# Side-chain swaps in a minibinder for a Piscirickettsia salmonis protein

A tyrosine, the only aromatic residue of the site, lay among helices and loops on the target, a nucleotidyltransferase substrate binding protein from Piscirickettsia salmonis. All structures and binding effects described here were inferred by computation, and none was observed experimentally.

Target sequence: MTQNQNRPRWVESLENYSKALDSLNKVVELSQQKTLSEFERDSLIKRFEFTYEEAVKTLTRYLEYEGHHDLKGSRTAFRRGVKINLLTDGQDWMDMIECRNAGAHNYSDVKAEKISEKVLNTFYPMLVDFKKKLSDLMEDKG

Starting binder, 69 residues: MSAESRERMEKLLRGFVRAYARRNPVRKVDDEEVERFFREYMGIPDSPEAREIARRLLERLAAERAAAQ

A model of the two together, with the target as the first chain:
Amino acid sequence: MTQNQNRPRWVESLENYSKALDSLNKVVELSQQKTLSEFERDSLIKRFEFTYEEAVKTLTRYLEYEGHHDLKGSRTAFRRGVKINLLTDGQDWMDMIECRNAGAHNYSDVKAEKISEKVLNTFYPMLVDFKKKLSDLMEDKG
Amino acid sequence: MSAESRERMEKLLRGFVRAYARRNPVRKVDDEEVERFFREYMGIPDSPEAREIARRLLERLAAERAAAQ
């Protein structure tokens, strides 16, 4: 029995990113059926935060796999990704960092509502697109 | 579908159209372009209503790009 023991670490992280994205998708799909309640909105934001963390981990591991090192935190990883044309529109990615940090302090209904709107309409499609791009890169490696 | 449901769908589709267009030129919006869009992102709801909305969004984007050149 052959195990895929030589898989790059970013491919392993991509699996976790995919699982996180599937979890986030469930609340996004619910948002297409109804206006989300406060609890559902909080769940959306929390699942976005988890998905964001897995995306950053995967991005960092991919960049390291490609020979980039000394990546200190998510801002550096995103800037590097844009520089090498792995990511498009660096400002939208920086906005995501800001919203992720704001979500950790979810103490206002108005703030949570604004964050959830950005997640639904901007960040979730960006995260889906990035996962697609990484999946395509994995197939090319095959 | 209700007006509220259509609005939520359009907002989500606009996000996907924006992401798609950053990697694809989107110059001529025919049936094949719409099909390519829905194949690109497997998680997007695919219905006659969604396809009509996506087509209009892609056409608007293509027109905006033509006007900007």
């Amino acid at each position: 029995m052959t195990q895929n023991q030589n898989r790059p670490r970013w491919v392993e992280s991509l699996e976790n990113y995919s699982k996180a994205l599937d979890s986030l998708n469930k609340v996004v799909e619910l948002s297409q059926q109804k206006t989300l309640s406060e609890f559902e909105r909080d769940s959306l934001i929390k699942r976005f935060e988890f998905t964001y963390e897995e995306a950053v981990k995967t991005l960092t591991r991919y960049l390291e796999y490609e020979g980039h090192h000394d990546l200190k935190g998510s801002r550096t990883a995103f800037r590097r990704g844009v520089k090498i044309n792995l990511l498009t529109d660096g400002q939208d990615w920086m906005d995501m960092i800001e919203c992720r940090n704001a979500g950790a302090h979810n103490y206002s209904d108005v703030k949570a509502e604004k964050i959830s709107e950005k997640v639904l309409n901007t960040f979730y499609p960006m995260l889906v697109d990035f996962k697609k791009k990484l999946s395509d890169l994995m197939e090319d490696k095959g | 579908m209700s007006a509220e449901s259509r609005e939520r769908m359009e907002k989500l589709l606009r996000g996907f159209v924006r992401a798609y267009a950053r990697r694809n030129p989107v110059r001529k919006v025919d049936d094949e372009e719409v099909e390519r869009f829905f194949r690109e992102y497997m998680g997007i709801p695919d219905s006659p209503e969604a396809r009509e909305i996506a087509r209009r969004l892609l056409e608007r984007l293509a027109a905006e790009r033509a006007a900007a050149q």

The binder laid its first helix across the site, with Phe16 against target Tyr124. The end of its second helix and the following loop also reached the target. Each variant was built from, and compared with, the best design so far, called the parent.

## Variant 1: S5Q and E10R

S5Q and E10R together increased predicted affinity. Both lay in the binder's first helix. Ser5 had grazed target Gln32, and Gln5 grazed Gln33 instead, while position 10 made no lasting contact before or after. Elsewhere, binder Glu40 gained a salt bridge to target Lys132. The swapped residues' own contacts explained little, but this variant became the parent.

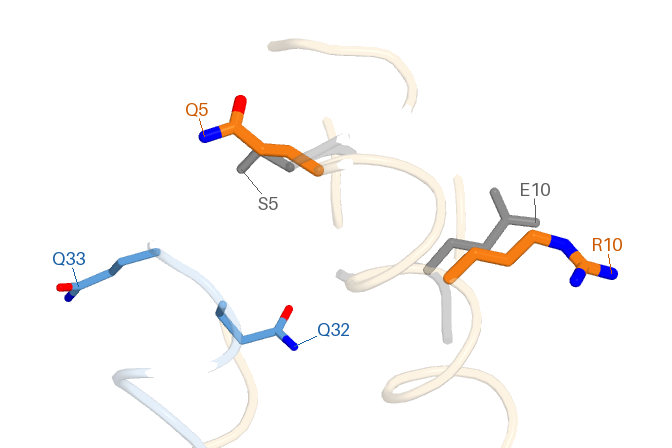
S5Q and E10R near target Gln32 and Gln33, with old side chains gray, new ones orange and target residues blue. These views use one predicted model apiece and draw its polar contacts as dashes; the description keeps to bonds found in a majority of the models.

## Variant 2: L12F and F16Y

With L12F and F16Y, predicted binding was much weaker. In the parent's first helix, Leu12 rested on target Val28 and Gln32, and Phe16 on Tyr124, Pro125 and Val128. The variant could not be placed reliably. A larger ring or an added hydroxyl may have fitted this mostly nonpolar patch poorly.

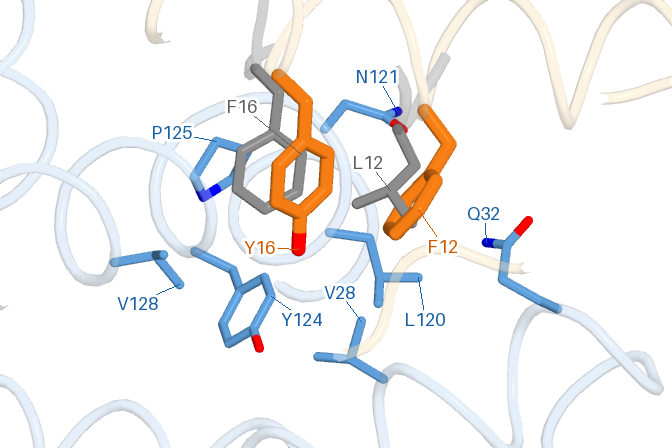
L12F and F16Y beside target Val28, Gln32, Tyr124, Pro125 and Val128.

## Variant 3: R18E and R22Q

Predicted affinity fell sharply after R18E and R22Q. These first-helix arginines had formed salt bridges, Arg18 to target Asp92 and Arg22 to Asp89 and Asp92. No dependable binding arrangement emerged, plausibly because the swaps removed positive charge and brought a carboxylate toward an acidic patch.

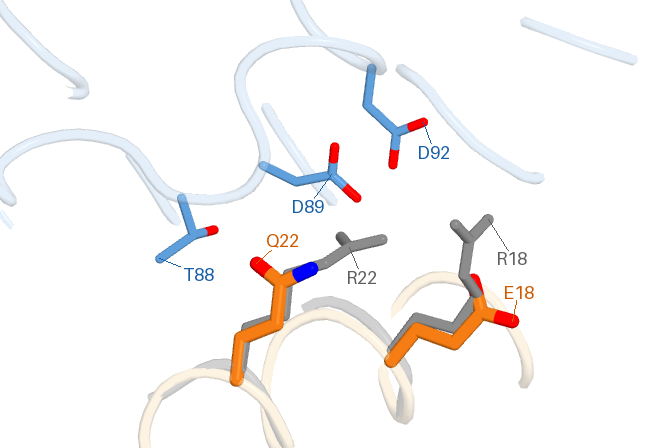
R18E and R22Q beside target Thr88, Asp89 and Asp92.

## Variant 4: R22N and R23T

R22N with R23T was predicted to be very harmful. Binder Arg22 had paired with target Asp89 and Asp92, and neighboring Arg23 with Asp129. Short, neutral side chains could supply neither the reach nor the charge, which may explain why the binder's position became uncertain.

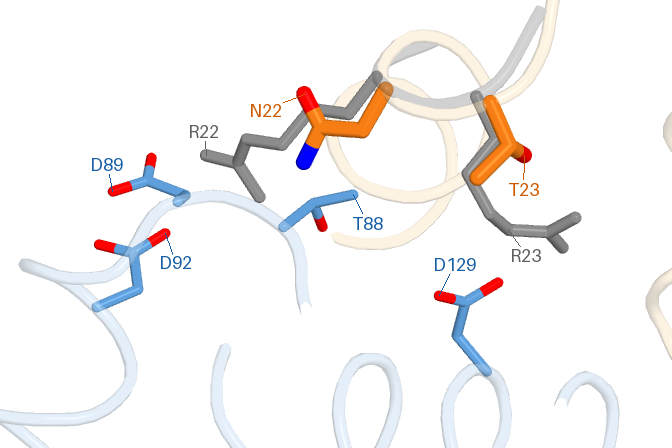
R22N and R23T near target Thr88, Asp89, Asp92 and Asp129.

## Variant 5: R8N and F16Q

The modelled interface deteriorated badly with R8N and F16Q. Binder Arg8 had hydrogen-bonded to the backbone of target Ser31 and leaned on Lys34. Glutamine at 16 replaced the ring covering Tyr124, Pro125 and Val128 with a polar amide, a likely mismatch. With no trustworthy complex, the two effects could not be separated.

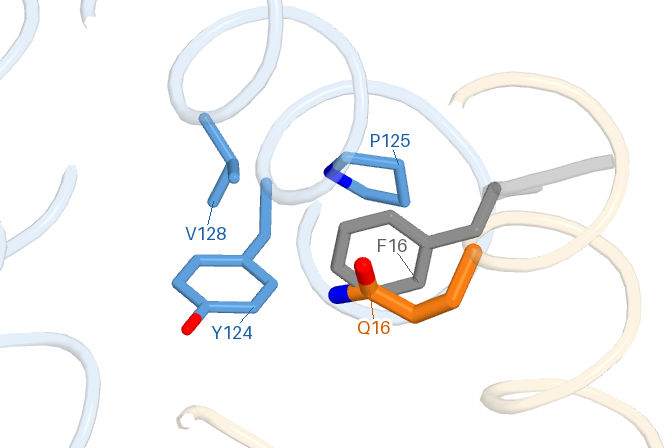
F16Q beside target Tyr124, Pro125 and Val128.

## Variant 6: K11H and F16G

K11H and F16G greatly decreased predicted affinity. Binder Lys11, in the first helix, had lain against target Asn121. Glycine removed the Phe16 side chain altogether and tends to loosen helices, making it the likelier culprit. The variant had no well-defined placement.

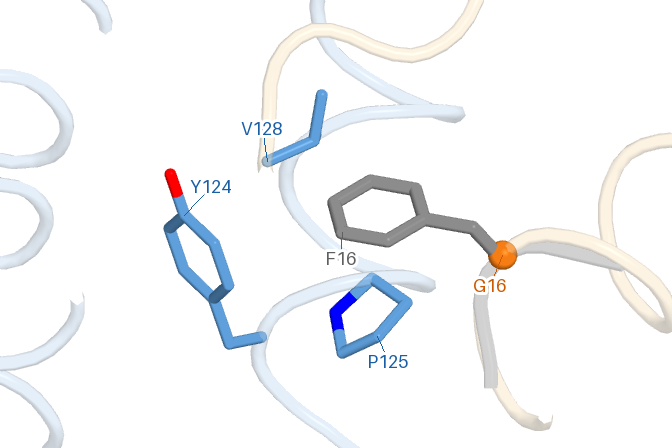
F16G near target Tyr124, Pro125 and Val128.

## Variant 7: R8F and A19V

For R8F and A19V, predicted binding was much stronger. Phe8 gave up the arginine's hydrogen bond and only brushed target Ser31 and Gln32. Further along the first helix, Ala19 had touched only target Asp129, whereas Val19 also met Pro125 and Met126. Binder Tyr41 gained contact with target Lys132, and binder Met42 with Asn25, although Arg22 lost its bridge to Asp92.

Fuller nonpolar packing by valine seemed the likelier cause, but it was not tested alone. Both swaps entered the parent.

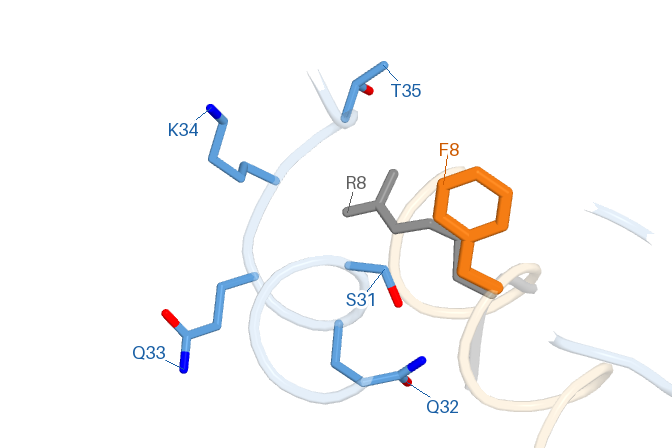
R8F beside target Ser31, Gln32, Lys34 and Thr35.

## Variant 8: R18Y and M42L

R18Y combined with M42L lowered predicted affinity steeply. Tyrosine lacked the charge that had linked binder Arg18 to target Asp92. Met42, in the loop after the second helix, had rested on target Leu21 and Asn25. The resulting complex was too uncertain to show which swap mattered.

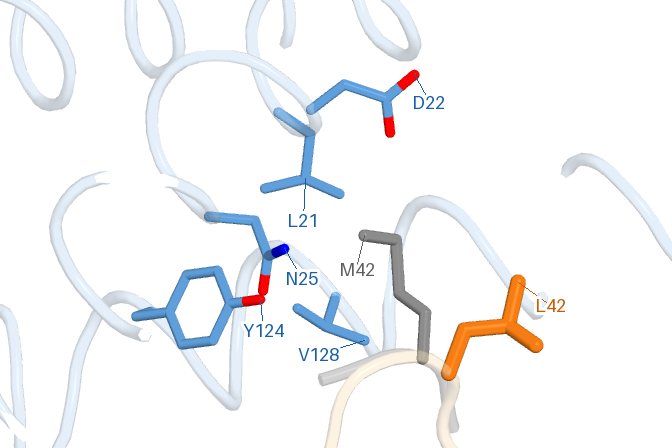
M42L near target Leu21, Asn25, Tyr124 and Val128.

## Variant 9: L12W and G43Q

L12W and G43Q made the modelled interface far poorer. The binder moved: Trp12 lay against target Ser23 and Phe50, away from the leucine's partners Val28 and Gln32. In the binder loop, Gly43 had skimmed target Asn25 and Tyr124, but Gln43 met Lys26. Either larger residue may have crowded the original fit.

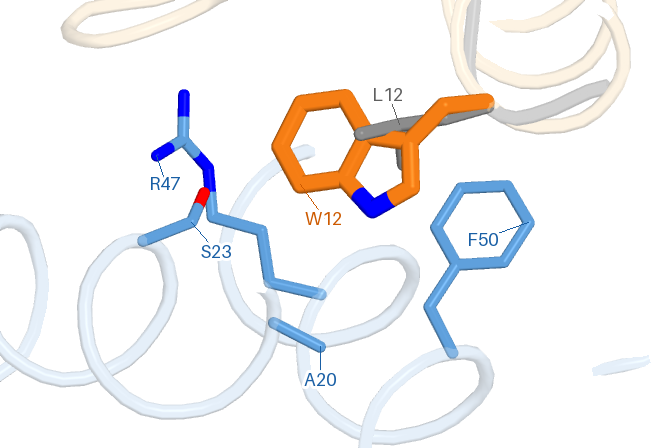
L12W with target Ala20, Ser23, Arg47 and Phe50.

## Variant 10: E40S and M42P

Predicted affinity was about unchanged by E40S and M42P. At the end of the binder's second helix, Ser40 traded the salt bridge to target Lys132 for a faint touch. Pro42 lost the methionine's contacts, while binder Leu12 gained one with target Tyr124. Neither original side chain appeared essential, and the parent was retained.

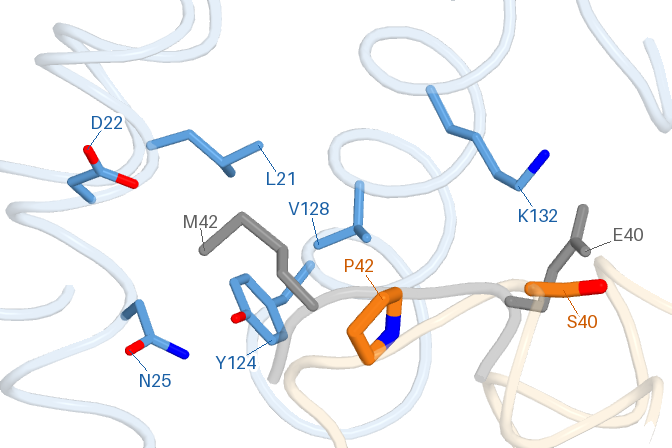
E40S and M42P near target Leu21, Asn25 and Lys132.

## Variant 11: K11S and R22K

K11S and R22K were predicted to be harmless, though no improvement on the parent. Ser11 lost the lysine's salt bridge to target Glu117 and scarcely reached Asn121. Lys22 kept the arginine's contacts with target Thr88 and Asp89, including the salt bridge, suggesting that either long cation could serve there.

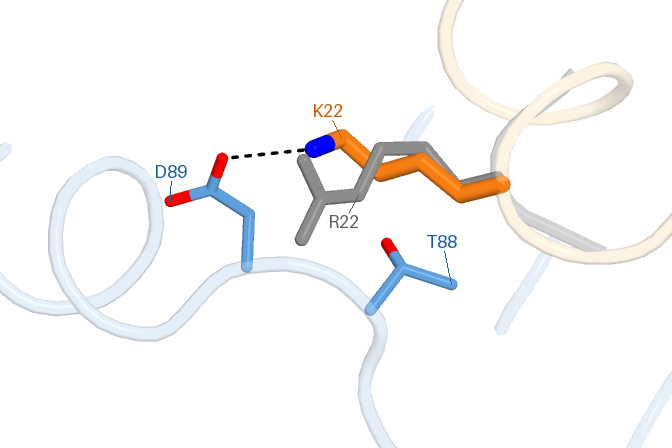
R22K beside target Thr88 and Asp89.

## Variant 12: M42L and P45H

After M42L and P45H, predicted affinity dropped a long way. In the binder loop, Leu42 lost touch with target Leu21 and Asn25, while His45 grazed Gln32 as proline had. Binder Lys11 also lost contact with Asn121, and Arg23 with Leu86 and Lys133. Since Pro42 had been tolerated, the missing methionine contacts were an insufficient explanation. An altered loop shape was one possibility.

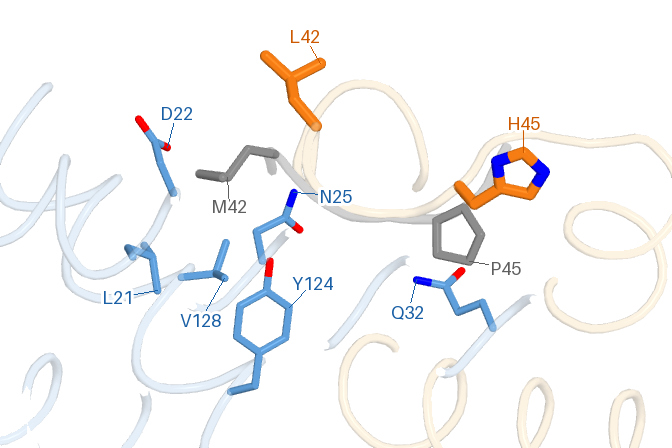
M42L and P45H near target Leu21, Asn25 and Gln32.

## Variant 13: R23H and M42L

Pairing R23H with M42L left predicted binding far weaker, with no reliable placement. Binder Arg23 had bridged to target Asp129, hydrogen-bonded to the Leu86 backbone and lain against Thr88 and Lys133. Shorter, mostly neutral histidine was unlikely to reproduce this network. However, M42L had accompanied other large losses, so the blame remained unclear.

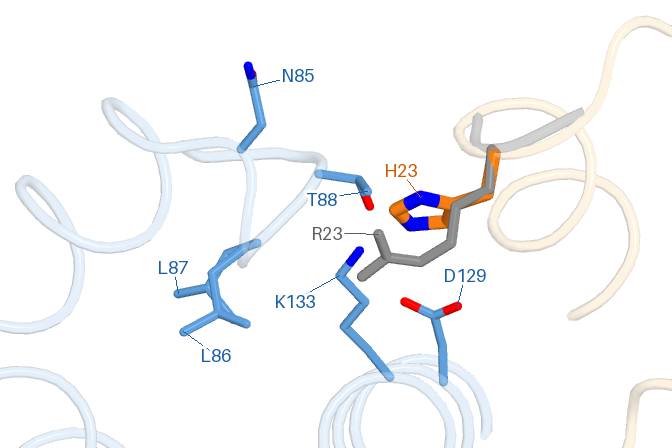
R23H near target Leu86, Thr88, Asp129 and Lys133.

## Variant 14: L12F and R18E

L12F and R18E caused a large decrease in predicted affinity. The binder shifted, taking Phe12 away from target Val28 and Gln32 to Phe50. Glu18 found no steady partner where arginine had paired with target Asp92. Crowding at 12 and charge repulsion at 18 were both plausible causes.

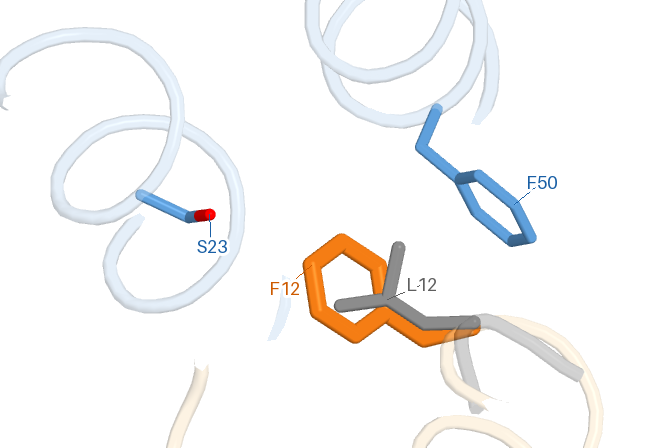
L12F with target Ser23 and Phe50.

## Variant 15: F8R and E40T

The modelled interface improved with F8R and E40T. Where phenylalanine had made only glancing contact, the restored Arg8 hydrogen-bonded to target Thr35 and the Ser31 backbone and leaned on Lys34. Thr40 rested against target Lys132 without the former salt bridge. Binder Leu12 reached Tyr124 and Arg22 regained its bridge to Asp92, while Met42 left Asn25.

Arginine seemed suited to this polar edge, though threonine may also have contributed. This variant became the parent.

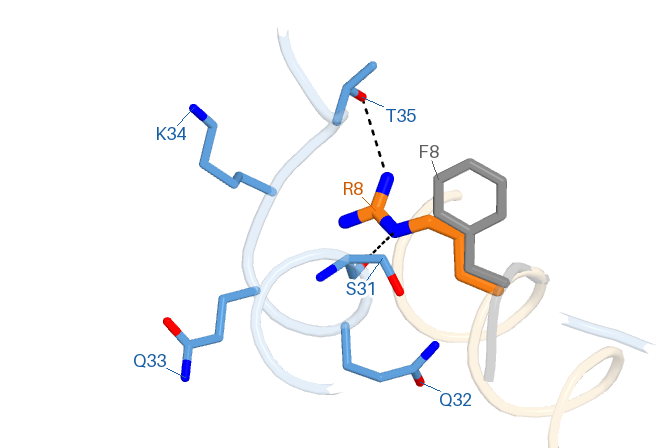
F8R beside target Ser31, Gln32, Lys34 and Thr35.

## Variant 16: M9L and V19L

M9L and V19L decreased predicted affinity. In the first helix, Met9 had grazed target Gln32, and Leu9 made a backbone hydrogen bond with it. Leu19 kept valine's partners, Pro125, Met126 and Asp129. Elsewhere, binder Arg8 lost contact with Lys34, Arg22 with Asp92, and Arg23 with Lys133. The longer side chain at 19 may have nudged the helix outward.

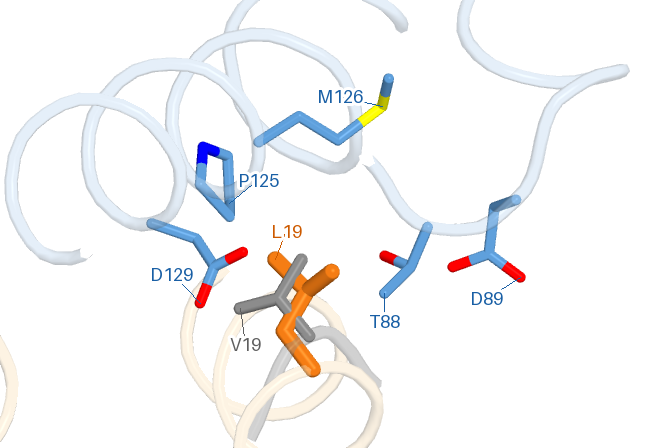
V19L beside target Pro125, Met126 and Asp129.

## Variant 17: E4A and R18K

E4A and R18K left predicted binding much as it was. Near the binder's N-terminus, Ala4 lost the glutamate's hydrogen bond to target Thr35, and Leu12 slipped off Tyr124. Lys18 preserved the salt bridge to target Asp92, consistent with charge being what mattered there. The parent stayed.

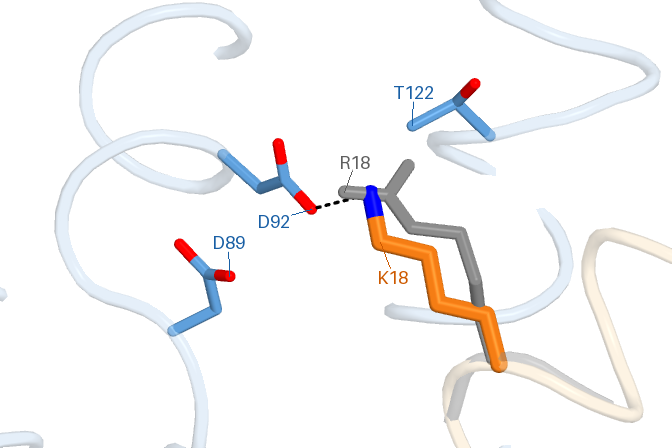
R18K near target Asp89, Asp92 and Thr122.

## Variant 18: R8K and K11H

With R8K and K11H, the modelled interface held about level, and neither swap was kept. Lys8 replaced the arginine's contacts with a hydrogen bond to the backbone of target Lys34, and binder Glu4 lost its bond to Thr35. His11 stayed against target Asn121 without bridging to Glu117. This tolerance pointed to F16G as the main problem in variant 6.

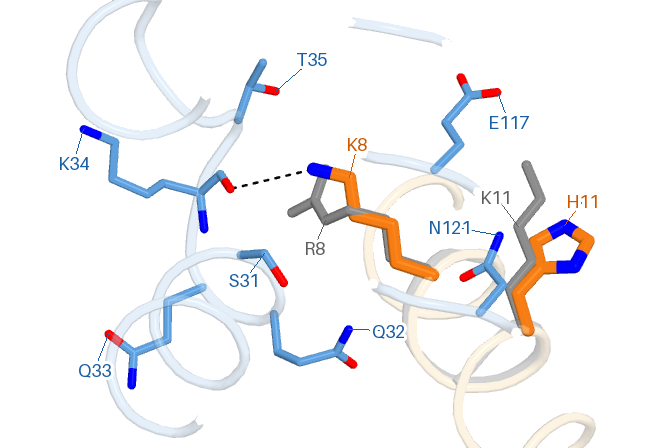
R8K and K11H near target Ser31, Lys34, Thr35, Glu117 and Asn121.

## Variant 19: A3P and M9A

Predicted affinity neither rose nor fell appreciably with A3P and M9A. Binder position 3 stayed clear of the target. Ala9 and Arg8 gained backbone hydrogen bonds with target Gln32, while Arg22 lost its bridge to Asp92. The methionine side chain appeared dispensable, and the parent remained.

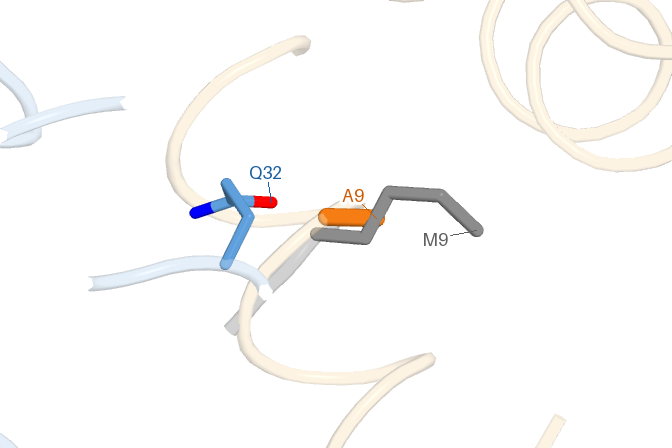
M9A beside target Gln32.

## The final design

Variant 15 was the best overall, with a confidently modelled interface and much stronger predicted binding than the starting binder. It carried S5Q, E10R, A19V and E40T, with position 8 back to arginine.

Final sequence: MSAEQRERMRKLLRGFVRVYARRNPVRKVDDEEVERFFRTYMGIPDSPEAREIARRLLERLAAERAAAQ

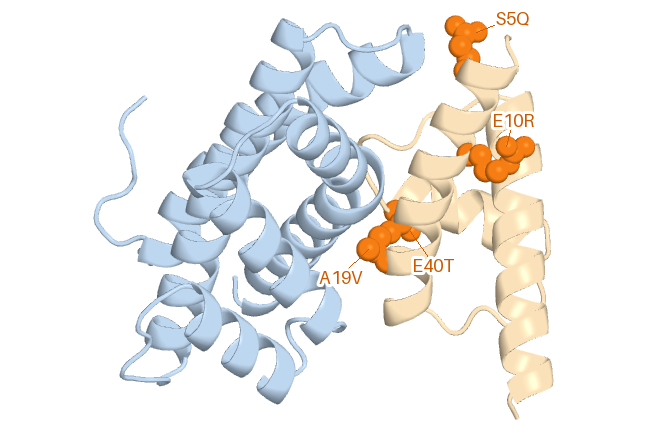
The final complex, with the target pale blue, the binder pale orange and side chains that differ from the start as orange spheres.

## What the predictions favored

The predictions favored a nonpolar stripe along the binder's first helix: Leu12 against target Val28, Gln32 and Tyr124, Phe16 against Tyr124, Pro125 and Val128, and compact Val19 against Pro125 and Met126. Variants with aromatics at 12, with tyrosine, glutamine or glycine at 16, or with leucine at 19 all lost predicted affinity.

Beside that stripe, the target's aspartates favored long cations: arginine or lysine at binder positions 18 and 22 for Asp92 and Asp89, and arginine at 23 for Asp129. Neutral or acidic replacements always accompanied large predicted losses.

At the edges, arginine or lysine at binder position 8 suited the polar stretch from target Ser31 to Thr35, and positions 3, 4, 9, 11 and 40 tolerated change. Binder Tyr41, never varied, contacted target Val128, Asp129 and Lys132. In the same loop, the predictions argued for avoiding leucine at 42 and for caution at 43 and 45. Because every swap came paired with another, these preferences remained inferences about individual positions.